Researcher: This site on a VRR-NUC domain-containing protein from an uncultured Caudovirales phage mixes greasy side chains with charged ones and histidines. How can a nanobody cover the nonpolar surface without leaving polar groups stranded?

The target, possibly one domain of the protein, is: MKELTASQITAQAIKILESRFCFVWRQNNLAVRGRTFTGLKGVPDIIGYQKHTGVSVYCEVKTKTDKVSQYQIDFMNKAKTSGCHCLIATDVDGEVTLKEWPNY

The starting nanobody is: QVQLVESGGGLVQAGGSLRLSCAASGSIFRLNYMGWYRQAPGKQRELVAAISSLGRTDYADSVKGRFTISRDNAKNTVYLQMNSLKPGDTAVYYCNLYQGWLLRPTSYWGQGTQVTVSS

Predicted complex (target, then binder):
């Protein structure tokens, strides 16, 4: 059986973050065929803030086969050293797990 | 360690009012949420209202317009004014303080106070 899709992981990660008093949403970084992508590279899939502290939340979603790009590493490492909540969401046996952004 | 002391529950007729209070003491971080959850028999505990130390409020849809949460940061005390009470509001109400790091939060709970709304 296939594991959770990226979309399924994203939806479940958002629910977990909301239960921890975060206001978060999906960041759409879609590059449209035939147009130059002009947004900031490496921005994670889920962004927002923790409502009681005001601290920014960045959460990257990774399926089993996804690789982490250098753009993602650069973005998240800078955010982490600036004090943001930097997370990675993965599927572990059909259950979404949130962890701190690893040291790459 | 945080200790929460609740007061103000009781028996009231439908349409009546009650005011809950909860005083917190101990190792309280400057930035936190305080609030109230409730649990009726056979149901899951649900958020009723919460307020951050900076004044952001959240309410369950079922209580909006009837309940008002407020806090006094100098006393670390949260209040819940419950107006226009309905029998469906009958539950044990638990005070909660939520603080700490996002992936390792600490949640403290009071002992609960019974609110019973008779028809």
């Amino acid at each position: 059986m296939k594991e959770l899709t990226a979309s399924q992981i994203t939806a479940q990660a958002i629910k977990i973050l909301e239960s921890r008093f975060c206001f978060v949403w999906r960041q759409n970084n879609l590059a449209v065929r035939g147009r130059t992508f002009t947004g900031l590279k490496g921005v994670p899939d889920i962004i927002g803030y923790q409502k009681h502290t005001g601290v920014s939340v960045y959460c990257e979603v990774k399926t089993k086969t996804d690789k982490v790009s250098q753009y993602q590493i650069d973005f998240m490492n800078k955010a982490k050293t600036s004090g943001c909540h930097c997370l990675i969401a993965t599927d572990v046996d059909g259950e979404v797990t949130l962890k701190e952004w690893p040291n790459y | 360690q945080v200790q929460l002391v609740e007061s103000g529950g009781g028996l009231v007729q439908a349409g009546g009012s009650l005011r809950l209070s909860c005083a917190a003491s101990g190792s309280i971080f400057r930035l936190n949420y305080m609030g109230w959850y409730r649990q009726a028999p056979g149901k899951q505990r649900e958020l009723v209202a919460a307020i951050s130390s900076l004044g952001r409020t959240d309410y369950a849809d079922s209580v909006k317009g009837r309940f008002t949460i407020s806090r006094d940061n100098a006393k670390n005390t949260v209040y819940l004014q419950m107006n226009s009470l309905k029998p469906g509001d009958t539950a044990v109400y638990y005070c909660n303080l939520y603080q700490g790091w996002l992936l390792r939060p600490t949640s403290y709970w009071g002992q609960g106070t019974q609110v019973t709304v008779s028809s």

Modeller: Every structure and binding effect we discuss is computed, and none is measured. Numbering runs sequentially along each chain, without an antibody scheme. Each design is compared with the current lead, initially the starting nanobody.

Researcher: What do Tyr33Phe in the binder's CDR1 and Tyr98Lys in CDR3 do together?

Modeller: Predicted binding is much weaker. The tyrosines originally share the target's Phe21 and His52, with Tyr33 also meeting Lys51 and Tyr98 meeting Arg20. Now no reliable placement emerges. A lysine near Arg20 could be repelled, but the substitutions cannot be separated.

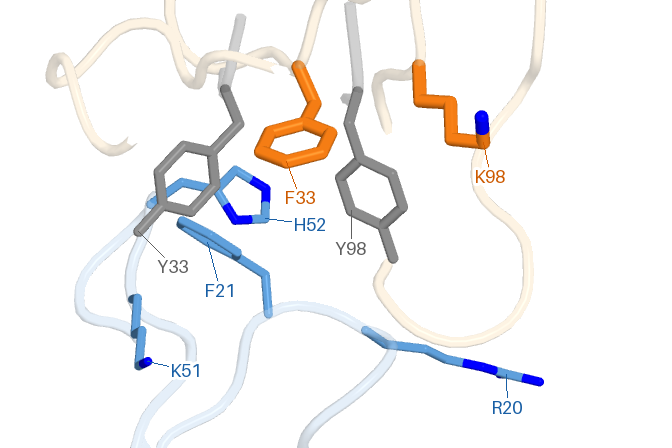
Tyr33Phe and Tyr98Lys by target Arg20, Phe21, Lys51 and His52, with old side chains gray, new ones orange and target residues blue. Dashes in these pictures mark polar contacts in a single prediction; a bond that most other predictions lack is treated as absent in the text.

Researcher: And Arg56Val in CDR2 with Gly100Thr in CDR3?

Modeller: Predicted affinity falls sharply, and the binding mode becomes uncertain. Arg56 hydrogen-bonds to target Tyr49 and lies against Lys51, despite their like charges. Valine cannot make that bond. Gly100 has no lasting target contact, though threonine might restrict its loop.

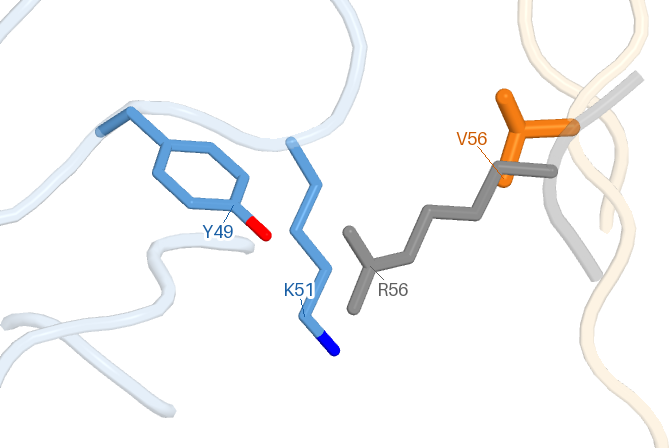
Arg56Val beside target Tyr49 and Lys51.

Researcher: What about Pro105Trp in CDR3?

Modeller: It is predicted to destabilize the complex. Unlike proline here, tryptophan rests against target Arg20, and binder Tyr98 gains a hydrogen bond to that residue's backbone. However, binder Trp101 loses its bond to Glu100. Proline may help shape the loop.

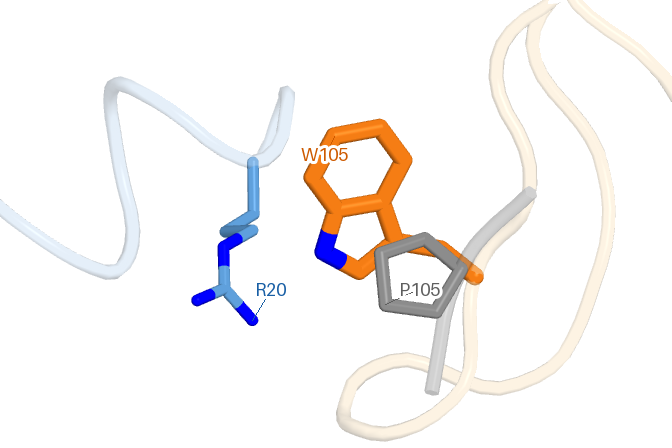
Pro105Trp beside target Arg20.

Researcher: How does Leu31Gly in CDR1 compare?

Modeller: Predicted affinity is essentially unchanged. Leucine leans on target Thr53, while glycine only grazes it and His52. Binder Trp101 also loses its contacts with His85 and Glu100, so these interactions seem to contribute little here. The lead stays the same.

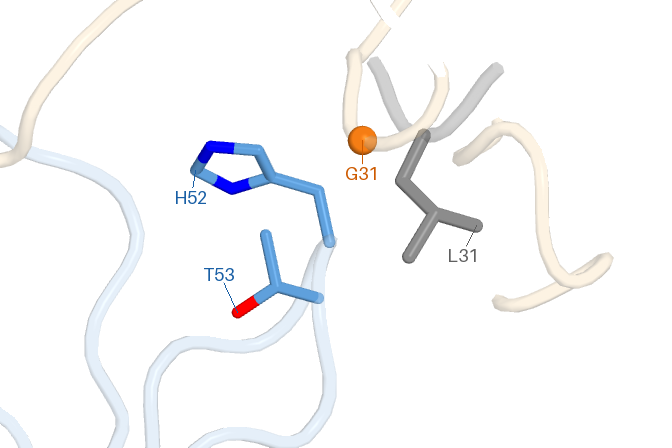
Leu31Gly near target His52 and Thr53.

Researcher: Suppose Tyr33His is paired with Tyr98Met?

Modeller: That design is far less likely to bind, by the model. It finds no convincing position on the target. A smaller ring and a flexible chain may cover target Phe21 and His52 less well than the tyrosines do.

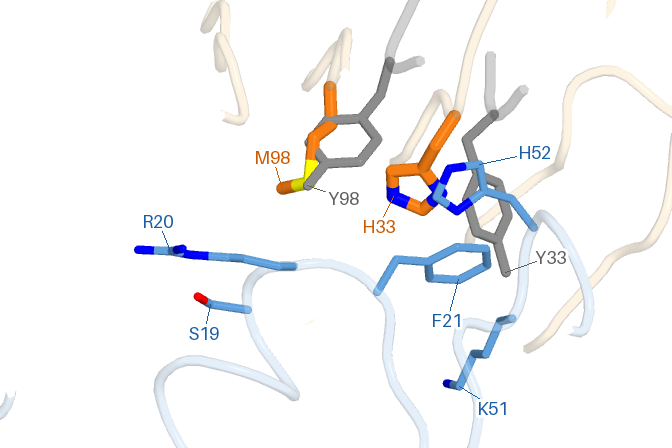
Tyr33His and Tyr98Met by target Ser19, Arg20, Phe21, Lys51 and His52.

Researcher: What happens with Trp101Tyr in CDR3?

Modeller: Predicted binding is stronger, and this design becomes the current lead. Tryptophan touches target His85 and hydrogen-bonds to Glu100. Tyrosine gives up His85 but both bonds to Glu100 and lies against it. Its slimmer ring and hydroxyl plausibly suit that acidic side chain better.

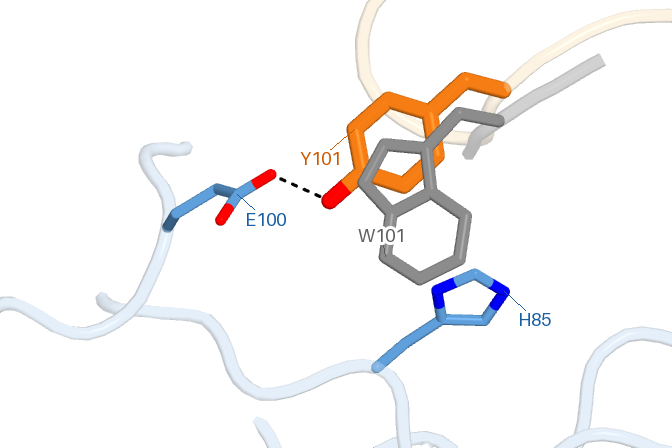
Trp101Tyr by target His85 and Glu100.

Researcher: With Tyr101 carried forward, what do Tyr33Phe and Pro105Leu do?

Modeller: They are expected to reduce affinity. Phe33 keeps tyrosine's neighbours, and Leu105 reaches target Arg20 and Phe21, where proline only brushes Arg20. Although binder Gly100 gains a backbone hydrogen bond to His52, Tyr98 leaves Arg20, Tyr101 loses its bond to Glu100, and Leu103 leaves target Leu98. Those losses across CDR3 may outweigh the gains.

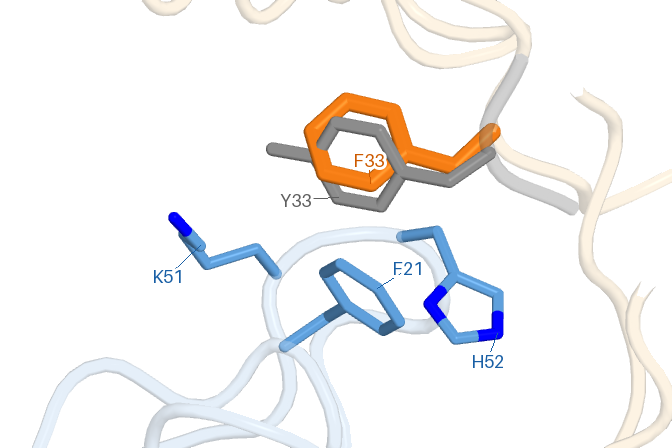
Tyr33Phe by target Phe21, Lys51 and His52.

Researcher: And Tyr33Gln with Arg56Tyr?

Modeller: Predicted affinity drops steeply, with no dependable arrangement of the complex. Both original residues flank target Lys51. Glutamine removes the ring against Phe21 and His52, while tyrosine replaces the arginine bonded to Tyr49. Either change could be responsible.

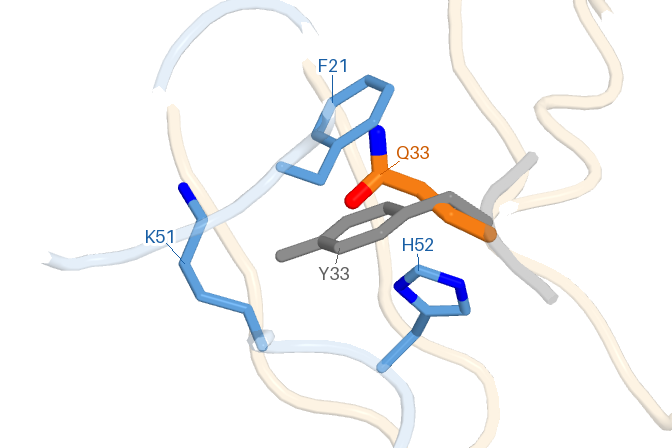
Tyr33Gln by target Phe21, Lys51 and His52, with the variant laid onto the earlier design's pose.

Researcher: How about Ser52Thr in CDR2 with Tyr101Phe?

Modeller: The pair is predicted to destabilize the complex greatly. Threonine touches target His52 as serine does, but Phe101 has no hydroxyl to offer Glu100 and loses steady contact altogether. That fits a role for the hydroxyl, although threonine's extra methyl may also matter.

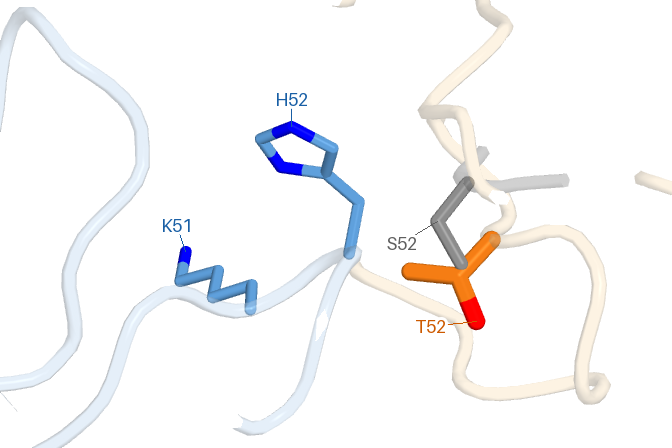
Ser52Thr near target Lys51 and His52.

Researcher: What comes of Arg56Trp with Leu103Ile in CDR3?

Modeller: Predicted binding is weaker. Trp56 stays against target Lys51 and trades the Tyr49 hydrogen bond for one to the Lys51 backbone. Ile103 retains Leu87, Lys99 and Glu100 on the target's strands but loses Leu98. Branching nearer the backbone may fit less well, though this pairing cannot establish that.

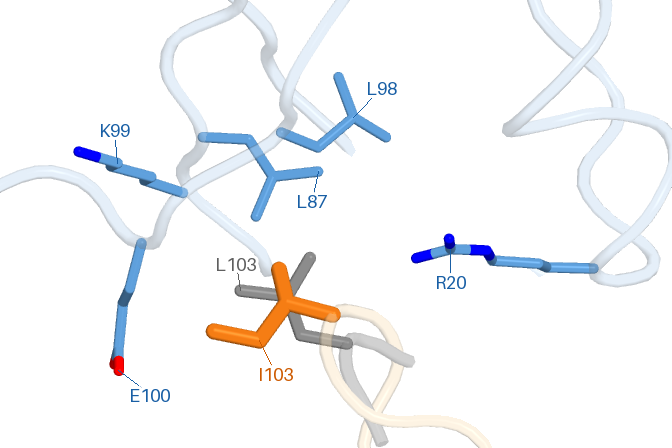
Leu103Ile by target Arg20, Leu87, Leu98, Lys99 and Glu100.

Researcher: And Asp58Asn in CDR2 with Tyr98Val?

Modeller: By the model, this nanobody is much less likely to bind, and its placement is unresolved. Neutral asparagine cannot reproduce Asp58's salt bridge to target Lys51. Valine probably falls short of the surface that Tyr98 covers on Arg20, Phe21 and His52.

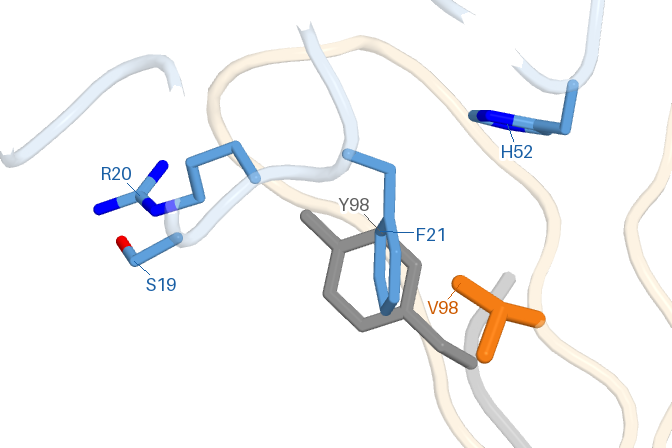
Tyr98Val by target Ser19, Arg20, Phe21 and His52.

Researcher: What does Asn32Ser in CDR1 do alone?

Modeller: It is expected to reduce affinity substantially. Both side chains only skim target His52, and the one contact lost is binder Tyr101's hydrogen bond to Glu100. The contacts do not explain so large an effect. Asn32 might support the binder's loops.

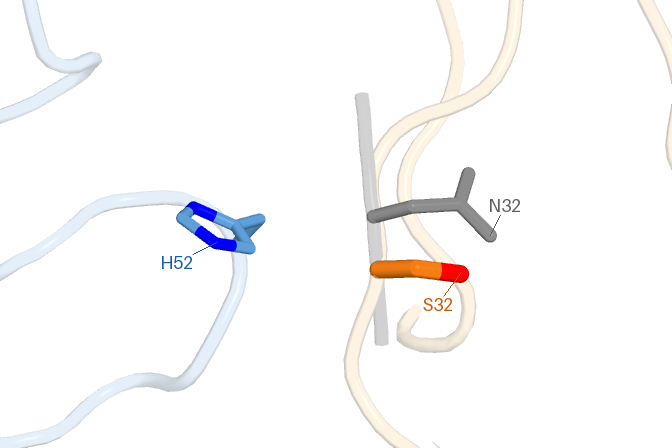
Asn32Ser near target His52.

Researcher: And Leu54His in CDR2?

Modeller: Predicted binding is about the same, so the lead is retained. Either residue makes only glancing contact with target His52, suggesting a peripheral position. Binder Arg56 settles against Tyr49 and Pro105 against Arg20, without an evident benefit.

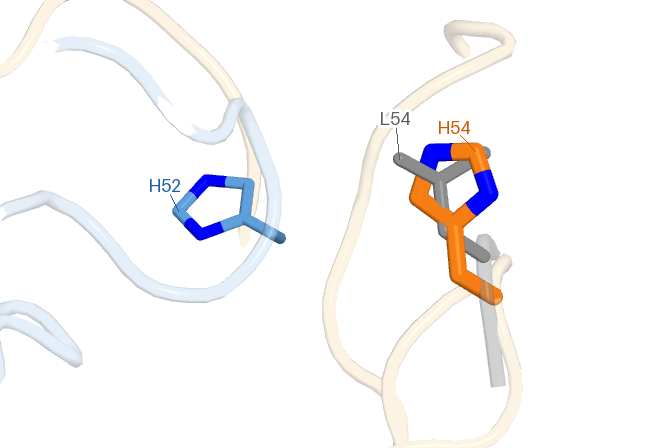
Leu54His near target His52.

Researcher: What about Leu54Gly with Tyr101Trp?

Modeller: Predicted affinity falls. Glycine gives up a faint touch on target His52, while Trp101 returns to His85 and loses tyrosine's contacts with Glu100. This agrees with the earlier preference for tyrosine, though glycine could contribute.

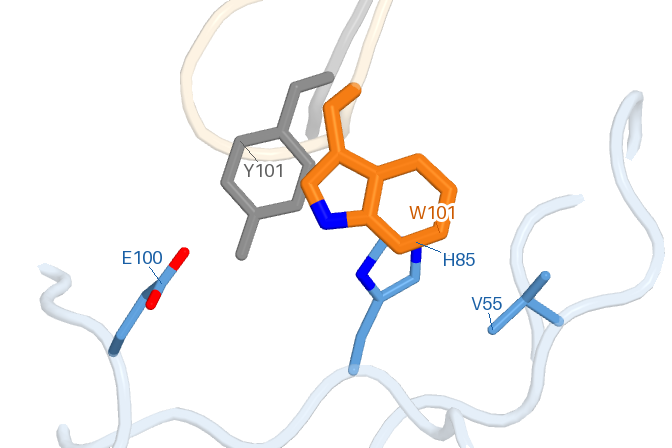
Tyr101Trp by target Val55, His85 and Glu100.

Researcher: How do Arg56Phe and Asp58Arg fare?

Modeller: Predicted binding is far weaker, and no trustworthy complex emerges. Phenylalanine cannot replace the hydrogen bond to target Tyr49. Arginine at position 58 puts a positive charge where aspartate pairs with Lys51, probably turning attraction into repulsion.

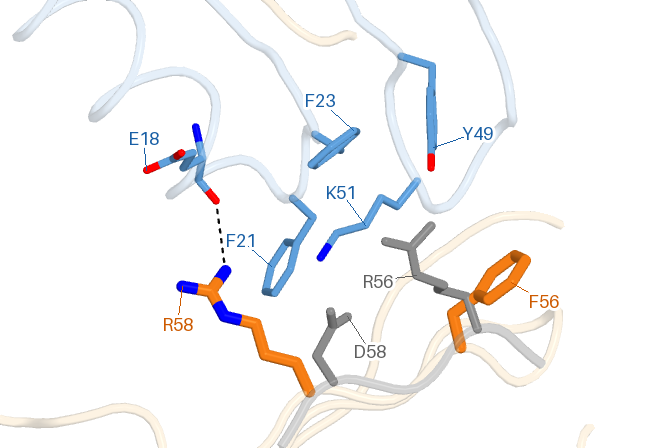
Arg56Phe and Asp58Arg by target Glu18, Phe21, Phe23, Tyr49 and Lys51.

Researcher: And Tyr33Trp with Arg56His?

Modeller: They are expected to enhance affinity greatly, making this the current lead. Trp33 keeps target Phe21, Lys51 and His52 and adds a hydrogen bond to His52. His56 lies against Lys51 and His52, bonding to the Lys51 backbone instead of Tyr49. Being largely neutral, it probably eases the repulsion between arginine and Lys51.

Binder Pro105 also settles against Arg20, while Leu31 leaves Thr53, and Ser52 and Tyr98 leave target His52. Neither substitution can take sole credit. Trp56 makes the same backbone bond in a design predicted to be weaker, so that bond alone guarantees nothing.

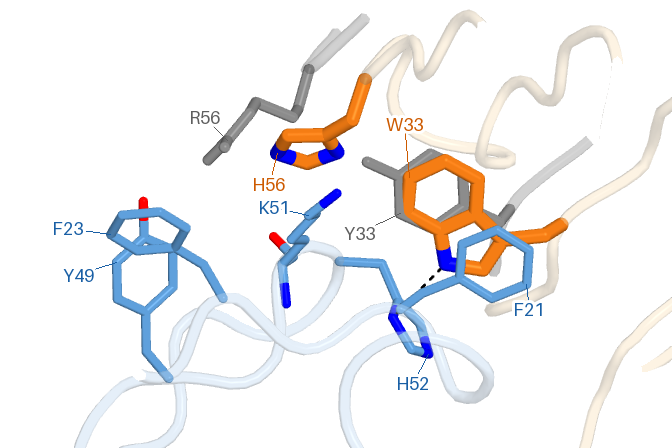
Tyr33Trp and Arg56His by target Phe21, Phe23, Tyr49, Lys51 and His52.

Researcher: Keeping those, what do His56Asp and the CDR3 substitution Leu102Gln do?

Modeller: Predicted affinity plunges, leaving no credible docking position. Leu102 nestles among target Leu17, Arg20, Cys22 and His85, with its backbone hydrogen-bonded to Arg20. Burying polar glutamine there is probably costly. Aspartate might attract Lys51, but it removes histidine's ring from Lys51 and His52.

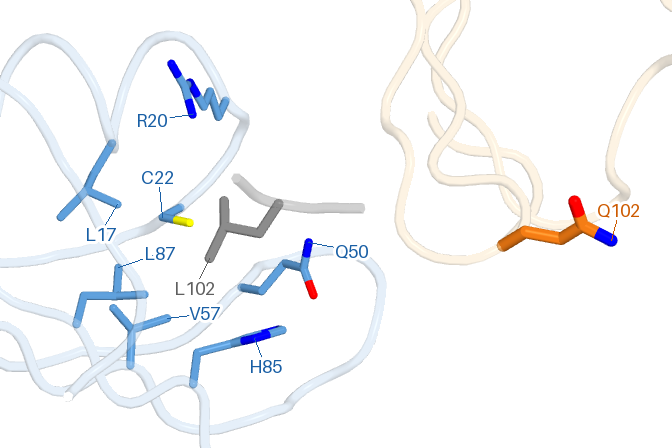
Leu102Gln among target Leu17, Arg20, Cys22, Gln50, Val57, His85 and Leu87, with the variant laid onto the earlier design's pose.

Researcher: What about Ala50Phe in CDR2 with Tyr98Asn?

Modeller: The design is much less likely to bind, by the model. Ala50 and Tyr98 both touch target Phe21, but neither replacement holds any target contact. The nanobody shifts, bringing its Leu31 to Val55 and His85, while Trp33 and His56 lose their hydrogen bonds. Phenylalanine may crowd the space, or asparagine may leave Phe21 uncovered.

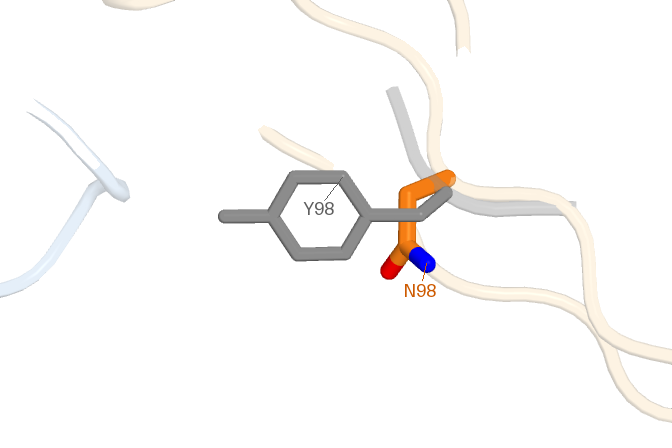
Tyr98Asn, with the old binder laid onto the new pose and no target residue close enough to draw.

Researcher: And Trp33Gln with Asp58Trp?

Modeller: They are predicted to destabilize the complex severely, and the nanobody has no well-defined placement. The pair removes both the ring against target Phe21, Lys51 and His52 and the charge partner for Lys51. Either loss could matter.

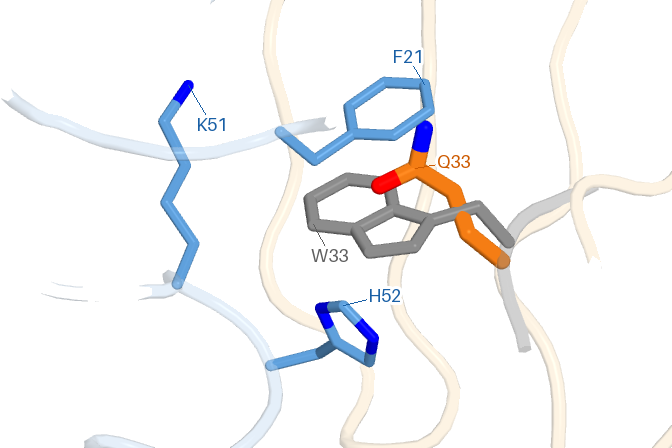
Trp33Gln by target Phe21, Lys51 and His52, with the variant laid onto the earlier design's pose.

Researcher: Which design is best overall?

Modeller: The one carrying Tyr33Trp, Arg56His and Trp101Tyr. Its predicted binding is much stronger than the starting nanobody's, although the modelled interface is only moderately confident.

Its sequence is: QVQLVESGGGLVQAGGSLRLSCAASGSIFRLNWMGWYRQAPGKQRELVAAISSLGHTDYADSVKGRFTISRDNAKNTVYLQMNSLKPGDTAVYYCNLYQGYLLRPTSYWGQGTQVTVSS

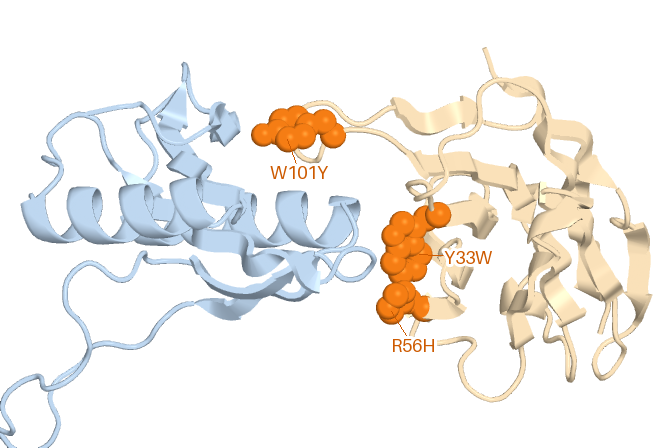
The whole final complex, with the target pale blue, the binder pale orange and side chains that differ from the start as orange spheres.

Researcher: So what does this target want from a binder?

Modeller: Around target Phe21, Lys51 and His52, the predictions favor a large aromatic hydrogen-bond donor at binder position 33, paired with histidine at 56. Asp58 supplies the opposite charge to Lys51, while Tyr98 and the small Ala50 help cover Phe21. In CDR3, Leu102 fills the largely nonpolar patch by target Leu17 and Cys22, and Leu103 reaches Leu87 and Leu98. Support for these positions comes from contacts and paired substitutions, so their individual contributions remain uncertain.

Single substitutions favor Asn32 over serine, Pro105 over tryptophan and Tyr101 over tryptophan, although Tyr101 shows no steady target contact in the final complex. Positions 31 and 54 tolerate the single changes tried. The predictions argue against removing the rings at 33 or 98, giving up the acid at 58, making 102 polar, or adding bulk at 50 or 105 merely to gain contact.